# Nanobody edits against a Fic-like C-terminal domain

The binder covered a largely helical surface of the target, where hydrophobic side chains lay among charged and polar ones beside a short loop. The target was a Eubacteriales protein containing a Fic-like (filamentation induced by cAMP) C-terminal domain, and the binder was a 119-residue nanobody.

Target sequence: MVAGDQAPPQAPPAAESEEEQQRIRKILEFCITPKSRQEIQAFIEIKDAKHFRLRILNPLIKGGLLKLTIPDKPTSPNQRYFS

Starting nanobody: EVQLVESGGGLVQAGGSLRLSCAASGFTVSRNNWGWYRQAPGKQRVVVASIIRLGFTFYPDSVKGRFTISRDNAKNTVYLQMNSLKPEDTAVYYCAKIGDYNDGERDHWGQGTQVTVSS

Computed backbone of the complex, before any changes:
């Protein structure tokens, strides 16, 4: 039998939710005072900036869980986010 | 093909209730982020309820305690229960899938359903 005889069971990533839930809770608590995008990313230690922005930050903003300090200039370099 | 179909809008007297439905096809409701938004004539579209895929919800103060977003994974449908309706709630209501990394960042919108609250 060659080394591939036990492909590990293909479990779906069924429990990502608990770590992600805790990450979301930490972001919301951290942002009780306004924070920059870079501060939030550093606080939760996500290295991939695109993943952080698109998968984590964007849903919070568009869903209203985070608000913008400068809502009419969404891309402002002075933008900060608060819960 | 991604499609969102809203239903359940209509005319209701102040103090009444409506339940909006958003039937989704093309993706799984439990794995995605959802919002209900409304747009009154001459105003910007604003969020009135959201549920991100991990179950966190948001409601602005204007509807908190009166509106509830929920999802039924078996029916692949997102709901908005609206209670204690006021004339100020009159608007076109839209269901949206909020885009994320897996979806190429694009939001998807339904066509809207009219809610009219008479006094």
């Amino acid at each position: 039998m060659v080394a591939g005889d036990q492909a590990p069971p293909q479990a779906p990533p069924a429990a990502e939710s608990e770590e992600e839930q805790q990450r979301i809770r930490k972001i919301l608590e951290f942002c009780i005072t306004p924070k920059s995008r870079q501060e939030i990313q550093a606080f939760i230690e996500i290295k991939d900036a695109k993943h952080f922005r698109l998968r984590i930050l964007n849903p919070l903003i568009k869903g209203g869980l985070l608000k913008l300090t400068i809502p009419d200039k969404p891309t402002s370099p002075n933008q900060r986010y608060f819960s | 093909e991604v499609q969102l179909v809203e239903s359940g809008g209509g005319l209701v007297q102040a103090g009444g209730s409506l339940r909006l439905s958003c039937a989704a096809s093309g993706f799984t409701v439990s794995r995605n982020n959802w919002g209900w938004y409304r747009q009154a004539p001459g105003k910007q579209r604003v969020v009135v309820a959201s549920i991100i895929r991990l179950g966190f919800t948001f409601y602005p103060d204007s509807v908190k305690g009166r509106f509830t977003i929920s999802r039924d994974n078996a029916k692949n449908t997102v709901y908005l229960q609206m209670n204690s309706l006021k004339p100020e709630d009159t608007a076109v209501y839209y269901c949206a899938k909020i885009g994320d990394y897996n979806d190429g960042e694009r939001d998807h919108w339904g066509q809207g359903t009219q809610v009219t609250v008479s006094s």

Numbering runs sequentially along each chain and follows no antibody scheme. All structures and binding changes were computed, and none was measured at the bench. Each mutant was made from, and compared with, the best design so far, called the baseline.

## L54K+F56L+G99I

L54K+F56L+G99I: probably a worse binder, by prediction. In the starting CDR2, L54 had rested against target E20 and Q21, and F56 against target Q21, I24 and R25. G99 in CDR3 had only grazed target N58. The mutant could not be placed reliably, and no single edit could be blamed.

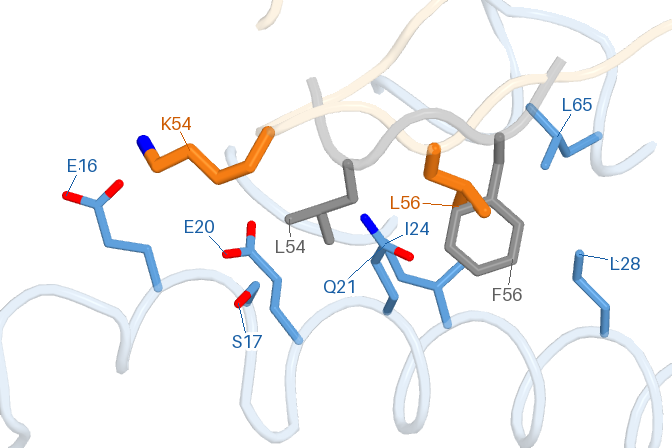
F56L and L54K near target E20, Q21 and I24, with old side chains in gray, new ones in orange and target residues in blue. The close-ups each come from a single predicted structure, whose polar contacts are dashed; the text follows the consensus of the predictions, so the two can differ.

## F58R

For the F58R mutant, predicted binding was far worse. Binder F58 in CDR2 had lain across target loop residues G64 and L65. Arginine gave no dependable pose, and its flexible, charged side chain was probably a poor substitute for a flat ring there.

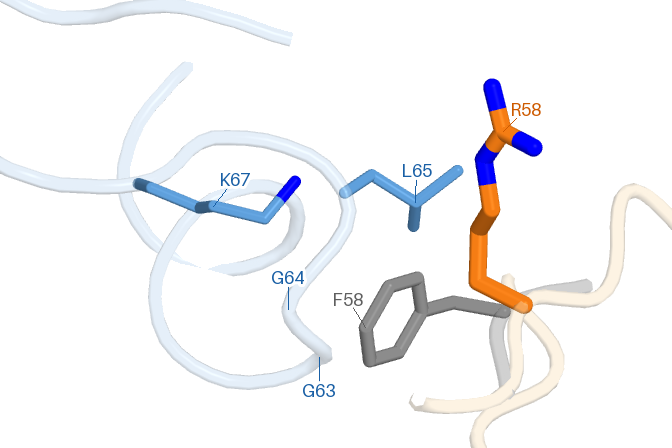
F58R laid onto the baseline pose, beside target G63, G64, L65 and K67.

## F58L

With F58L adopted, the target was expected to be held much more weakly. The mutant's position was uncertain. Leucine preserved the hydrophobic character of the site, so covering target G64 and L65 seemed also to depend on the ring's size or shape.

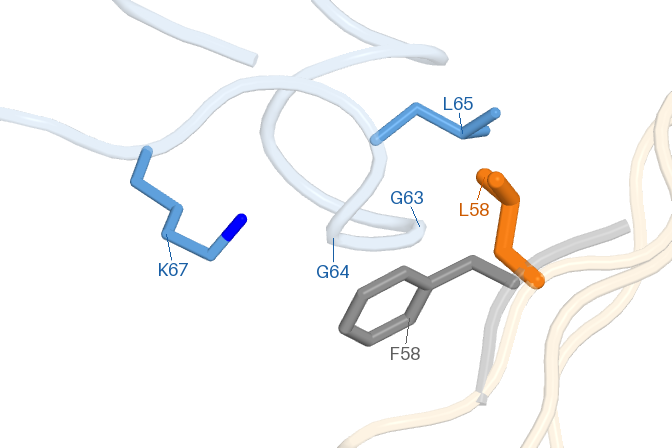
F58L superimposed on the baseline pose, with target G63, G64, L65 and K67.

## D100Y

Carrying D100Y, the binder formed a weaker modelled interaction than the baseline. D100 in CDR3 had only brushed target L54 and R55, and the mutant had no trustworthy pose. Such slight contacts did not explain the loss.

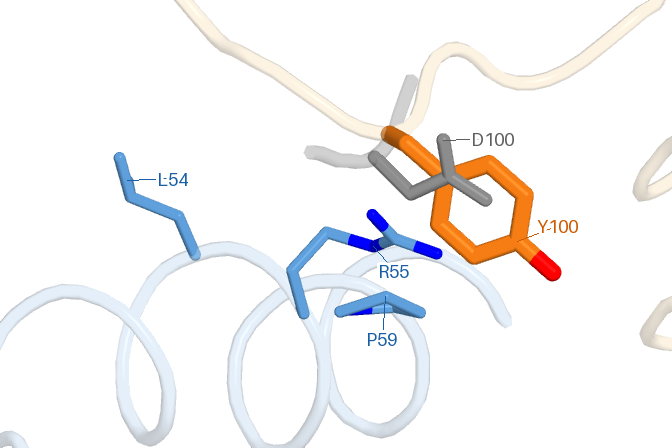
D100Y near target L54, R55 and P59.

## I98Q

The I98Q mutant's affinity was estimated to be lower than the baseline's. I98 in CDR3 had leaned on target K62. No reliable pose emerged, but a polar amide may have been a poorer partner for the hydrocarbon stem of that lysine.

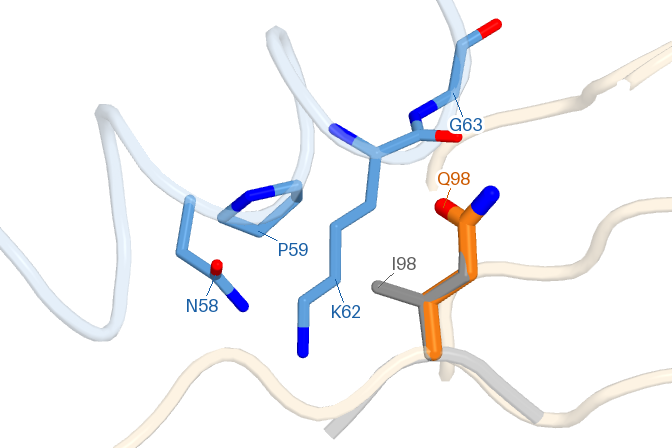
I98Q laid onto the baseline pose, among target N58, P59, K62 and G63.

## L54A

L54A: probably a better binder, as computed, and the new baseline. Alanine at this CDR2 position kept the contacts with target E20 and Q21, including the backbone hydrogen bond to Q21. The binder shifted on the target, so the gain may have come from overall seating; the unchanged local contacts did not account for it.

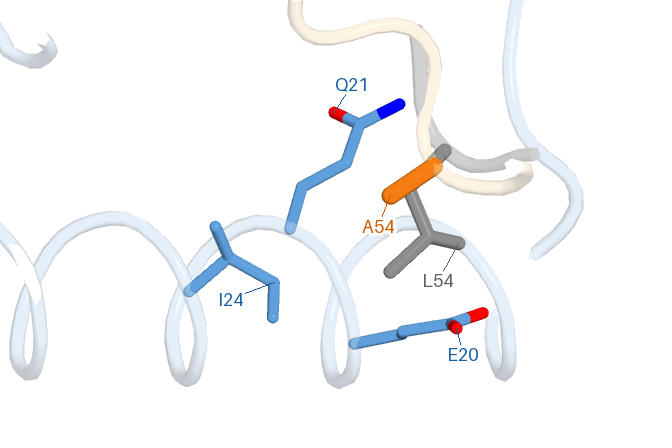
L54A beside target E20, Q21 and I24, with the old binder laid onto the new pose.

## F56H

For the F56H mutant, predicted binding was about the same, and the baseline kept phenylalanine. Binder F56 had reached target Q21, I24, R25 and L28, whereas histidine reached only Q21 and I24. A smaller, more polar aromatic ring apparently sufficed against this helix.

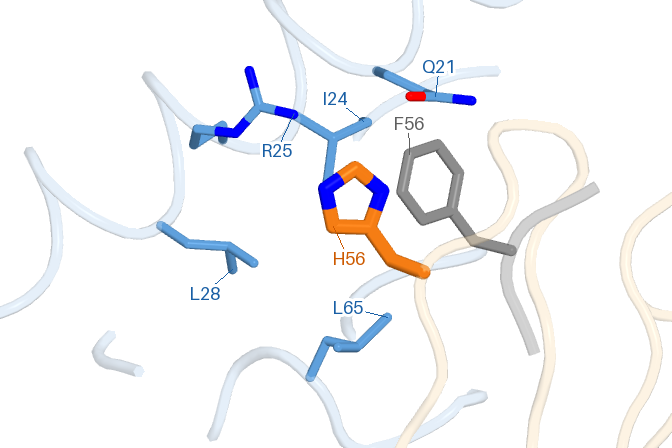
F56H with target Q21, I24, R25, L28 and L65.

## G99R

With G99R in place, a weaker hold on the target was expected. In the baseline, binder G99 made a backbone hydrogen bond to target N58. Arginine lost it and brought a positive charge near target K62, either of which could have hurt. The pose moved, and a new contact between binder N73 and target Q10 did not compensate.

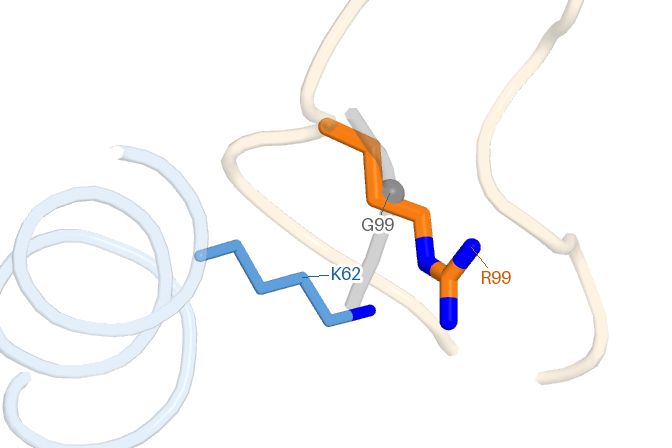
G99R beside target K62.

## R53H

Carrying R53H, the binder formed a modelled interaction that roughly matched the baseline's, and the edit was not kept. R53 in CDR2 had formed a salt bridge with target E20. Histidine lay against the same glutamate and hydrogen-bonded to it, suggesting that either polar pairing could serve.

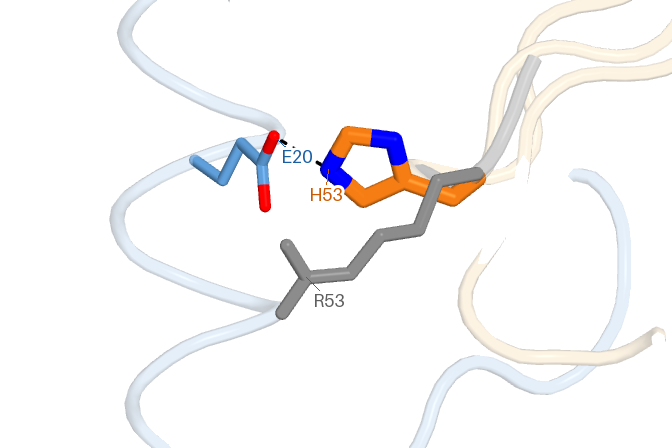
R53H beside target E20.

## I52W+R53Y+F56P

The I52W+R53Y+F56P mutant's affinity was estimated to be far below the baseline's. In CDR2, I52 had touched target I24 and L65, R53 had paired with target E20, and F56 had lain along the target helix from Q21 to L28. The mutant could not be positioned with confidence. Tryptophan's bulk, the lost charge and proline's backbone constraint were all plausible causes, but could not be separated.

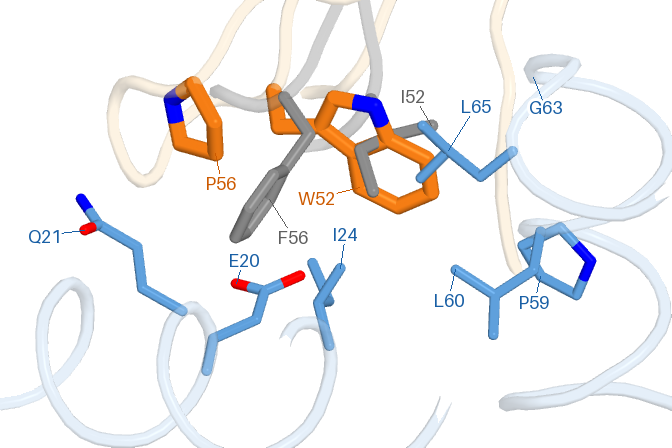
I52W and F56P among target E20, Q21, I24, P59 and L65.

## F58T

F58T: probably a much worse binder, by prediction. No dependable pose replaced the one in which binder F58 covered target G64 and L65. Like arginine and leucine, threonine lacked an aromatic face, strengthening the inference that this loop favored one.

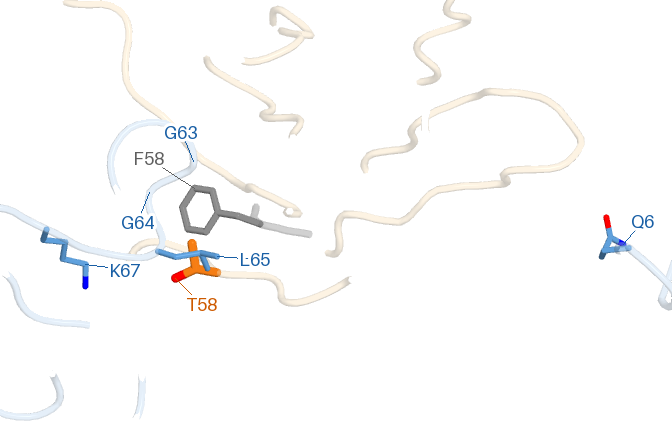
F58T near target G63, G64, L65 and K67.

## F58Y

For the F58Y mutant, computed binding was better, and the baseline became L54A+F58Y. Tyrosine covered target G64 and L65 as phenylalanine had, consistent with a preference for a ring. No new hydrogen bond appeared, so the benefit of the hydroxyl remained unexplained.

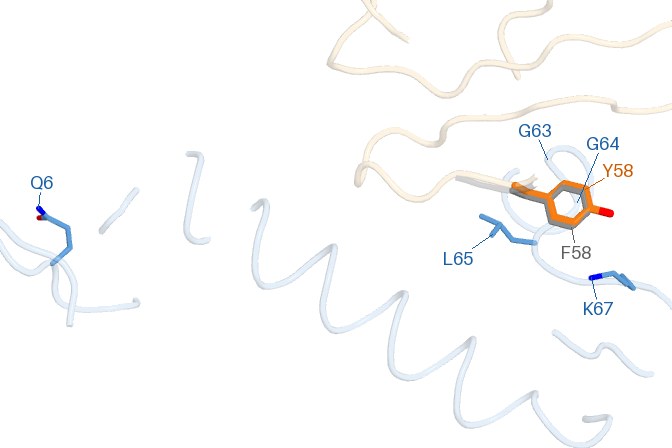
F58Y with target Q6, G63, G64, L65 and K67.

## A54L+Y101D+N102L

With A54L+Y101D+N102L adopted, the target was predicted to be held much more tightly, and this mutant became the baseline. The restored binder L54 kept alanine's contacts and also reached target I24. In CDR3, Y101 had rested on target K50, H51 and L54; aspartate instead made a salt bridge and a backbone hydrogen bond with target K62. Binder N102 had only skimmed target R55, whereas leucine settled against target N58, I61 and K62.

The pose shifted as well. Binder G99 gained a backbone hydrogen bond to target K62, and binder D100 gained one to target N58 while meeting target L54. Binder N33 left target P59, binder I52 left target I24, and framework Y37 lost its hydrogen bond to the target K62 backbone. The closer engagement of CDR3 offered a plausible explanation, although the combined change could not assign credit to any one edit.

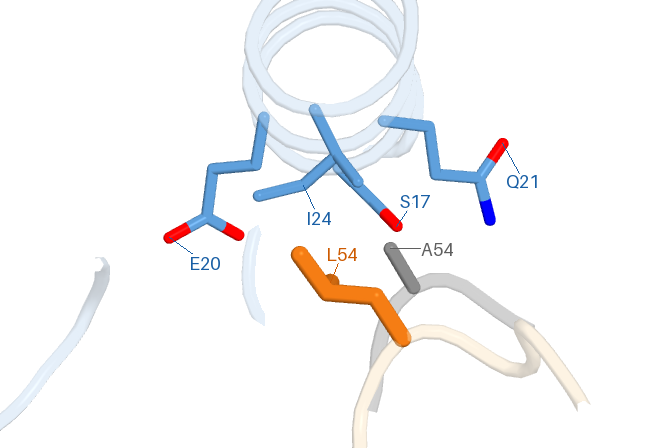
A54L beside target S17, E20, Q21 and I24.

## F56I

Carrying F56I, the binder formed a weaker predicted interaction than the baseline. Isoleucine retained target I24, R25 and L65 but lost Q21. Histidine had kept that contact and been tolerated on an earlier baseline, so a flat ring reaching Q21 may have mattered more than hydrophobicity alone.

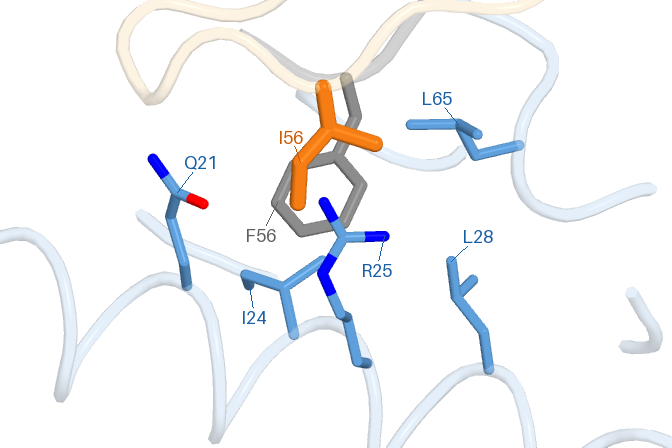
F56I among target Q21, I24, R25, L28 and L65.

## L102V

The L102V mutant's affinity was estimated to be far lower than the baseline's. Valine touched target L54 instead of N58, I61 and K62. Nearby, binder D100 lost its contacts with target L54 and N58, and binder D101 lost its backbone hydrogen bond to target K62, although framework Y37 regained its bond to that residue. Leucine's longer reach probably helped hold this stretch of CDR3 against the helix.

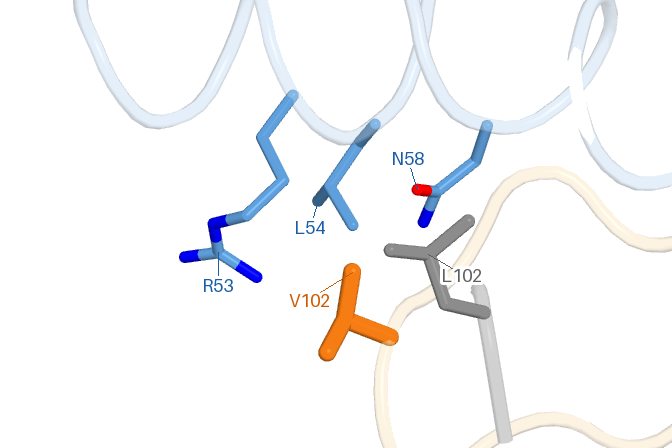
L102V near target R53, L54 and N58, with the old binder laid onto the new pose.

## S50L

S50L: probably a much worse binder, as modelled. S50 in CDR2 had sat against target G63 and hydrogen-bonded to its backbone. Leucine lost that bond and touched target L65 instead. As the pose shifted, binder I52, F56 and Y58 lost target L65, Q21 and G64, respectively, while binder N33 regained target P59. The larger side chain seemed to have pushed CDR2 out of its close fit.

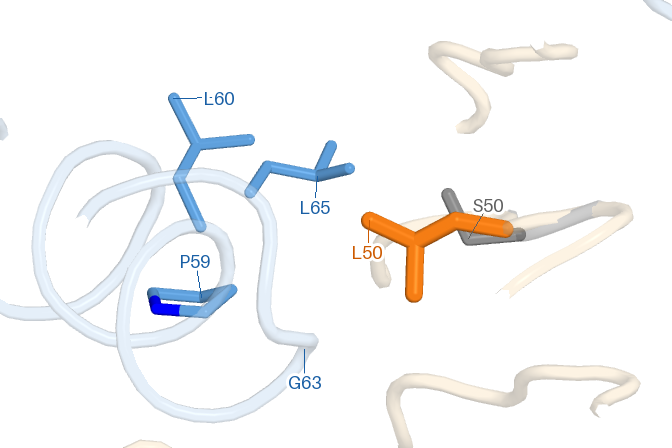
S50L near target P59, L60, G63 and L65, with the old binder superimposed on the new pose.

## The final design: F58Y+Y101D+N102L

The best design carried F58Y+Y101D+N102L, with binder position 54 back at its starting leucine. It was predicted to bind far better than the start, and its interface was modelled with confidence.

Final sequence: EVQLVESGGGLVQAGGSLRLSCAASGFTVSRNNWGWYRQAPGKQRVVVASIIRLGFTYYPDSVKGRFTISRDNAKNTVYLQMNSLKPEDTAVYYCAKIGDDLDGERDHWGQGTQVTVSS

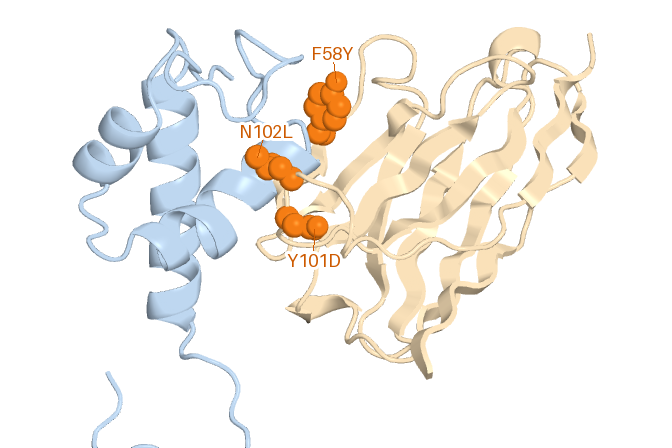
The whole final complex, with the target in pale blue, the binder in pale orange and the side chains changed by F58Y+Y101D+N102L as orange spheres.

## What the predictions favored

In CDR2, the predictions favored an aromatic ring at position 58 over target G64 and L65, with tyrosine ahead of phenylalanine, and a small hydrogen-bonding residue at 50 against target G63. Position 56 did best with phenylalanine or histidine along target Q21 and I24, and 53 accepted arginine or histidine opposite target E20. Binder position 54 was less settled: alanine beat leucine in isolation, yet the best design carried leucine.

In CDR3, the favored arrangement centered on target K62. Binder I98 and L102 supplied hydrophobic contact, D101 and D107 supplied salt bridges, and G99 and D100 made backbone hydrogen bonds to target K62 and N58, respectively. Single edits supported keeping I98, G99, D100 and especially L102, whereas D101 was never tested alone and D107 was never varied.

The predictions argued most strongly against a nonaromatic residue at binder position 58, leucine's bulk at 50, the shorter valine at 102 and the combination I52W+R53Y+F56P. They also disfavored isoleucine at 56, glutamine at 98, tyrosine at 100 and arginine at 99, which put a positive charge beside target K62.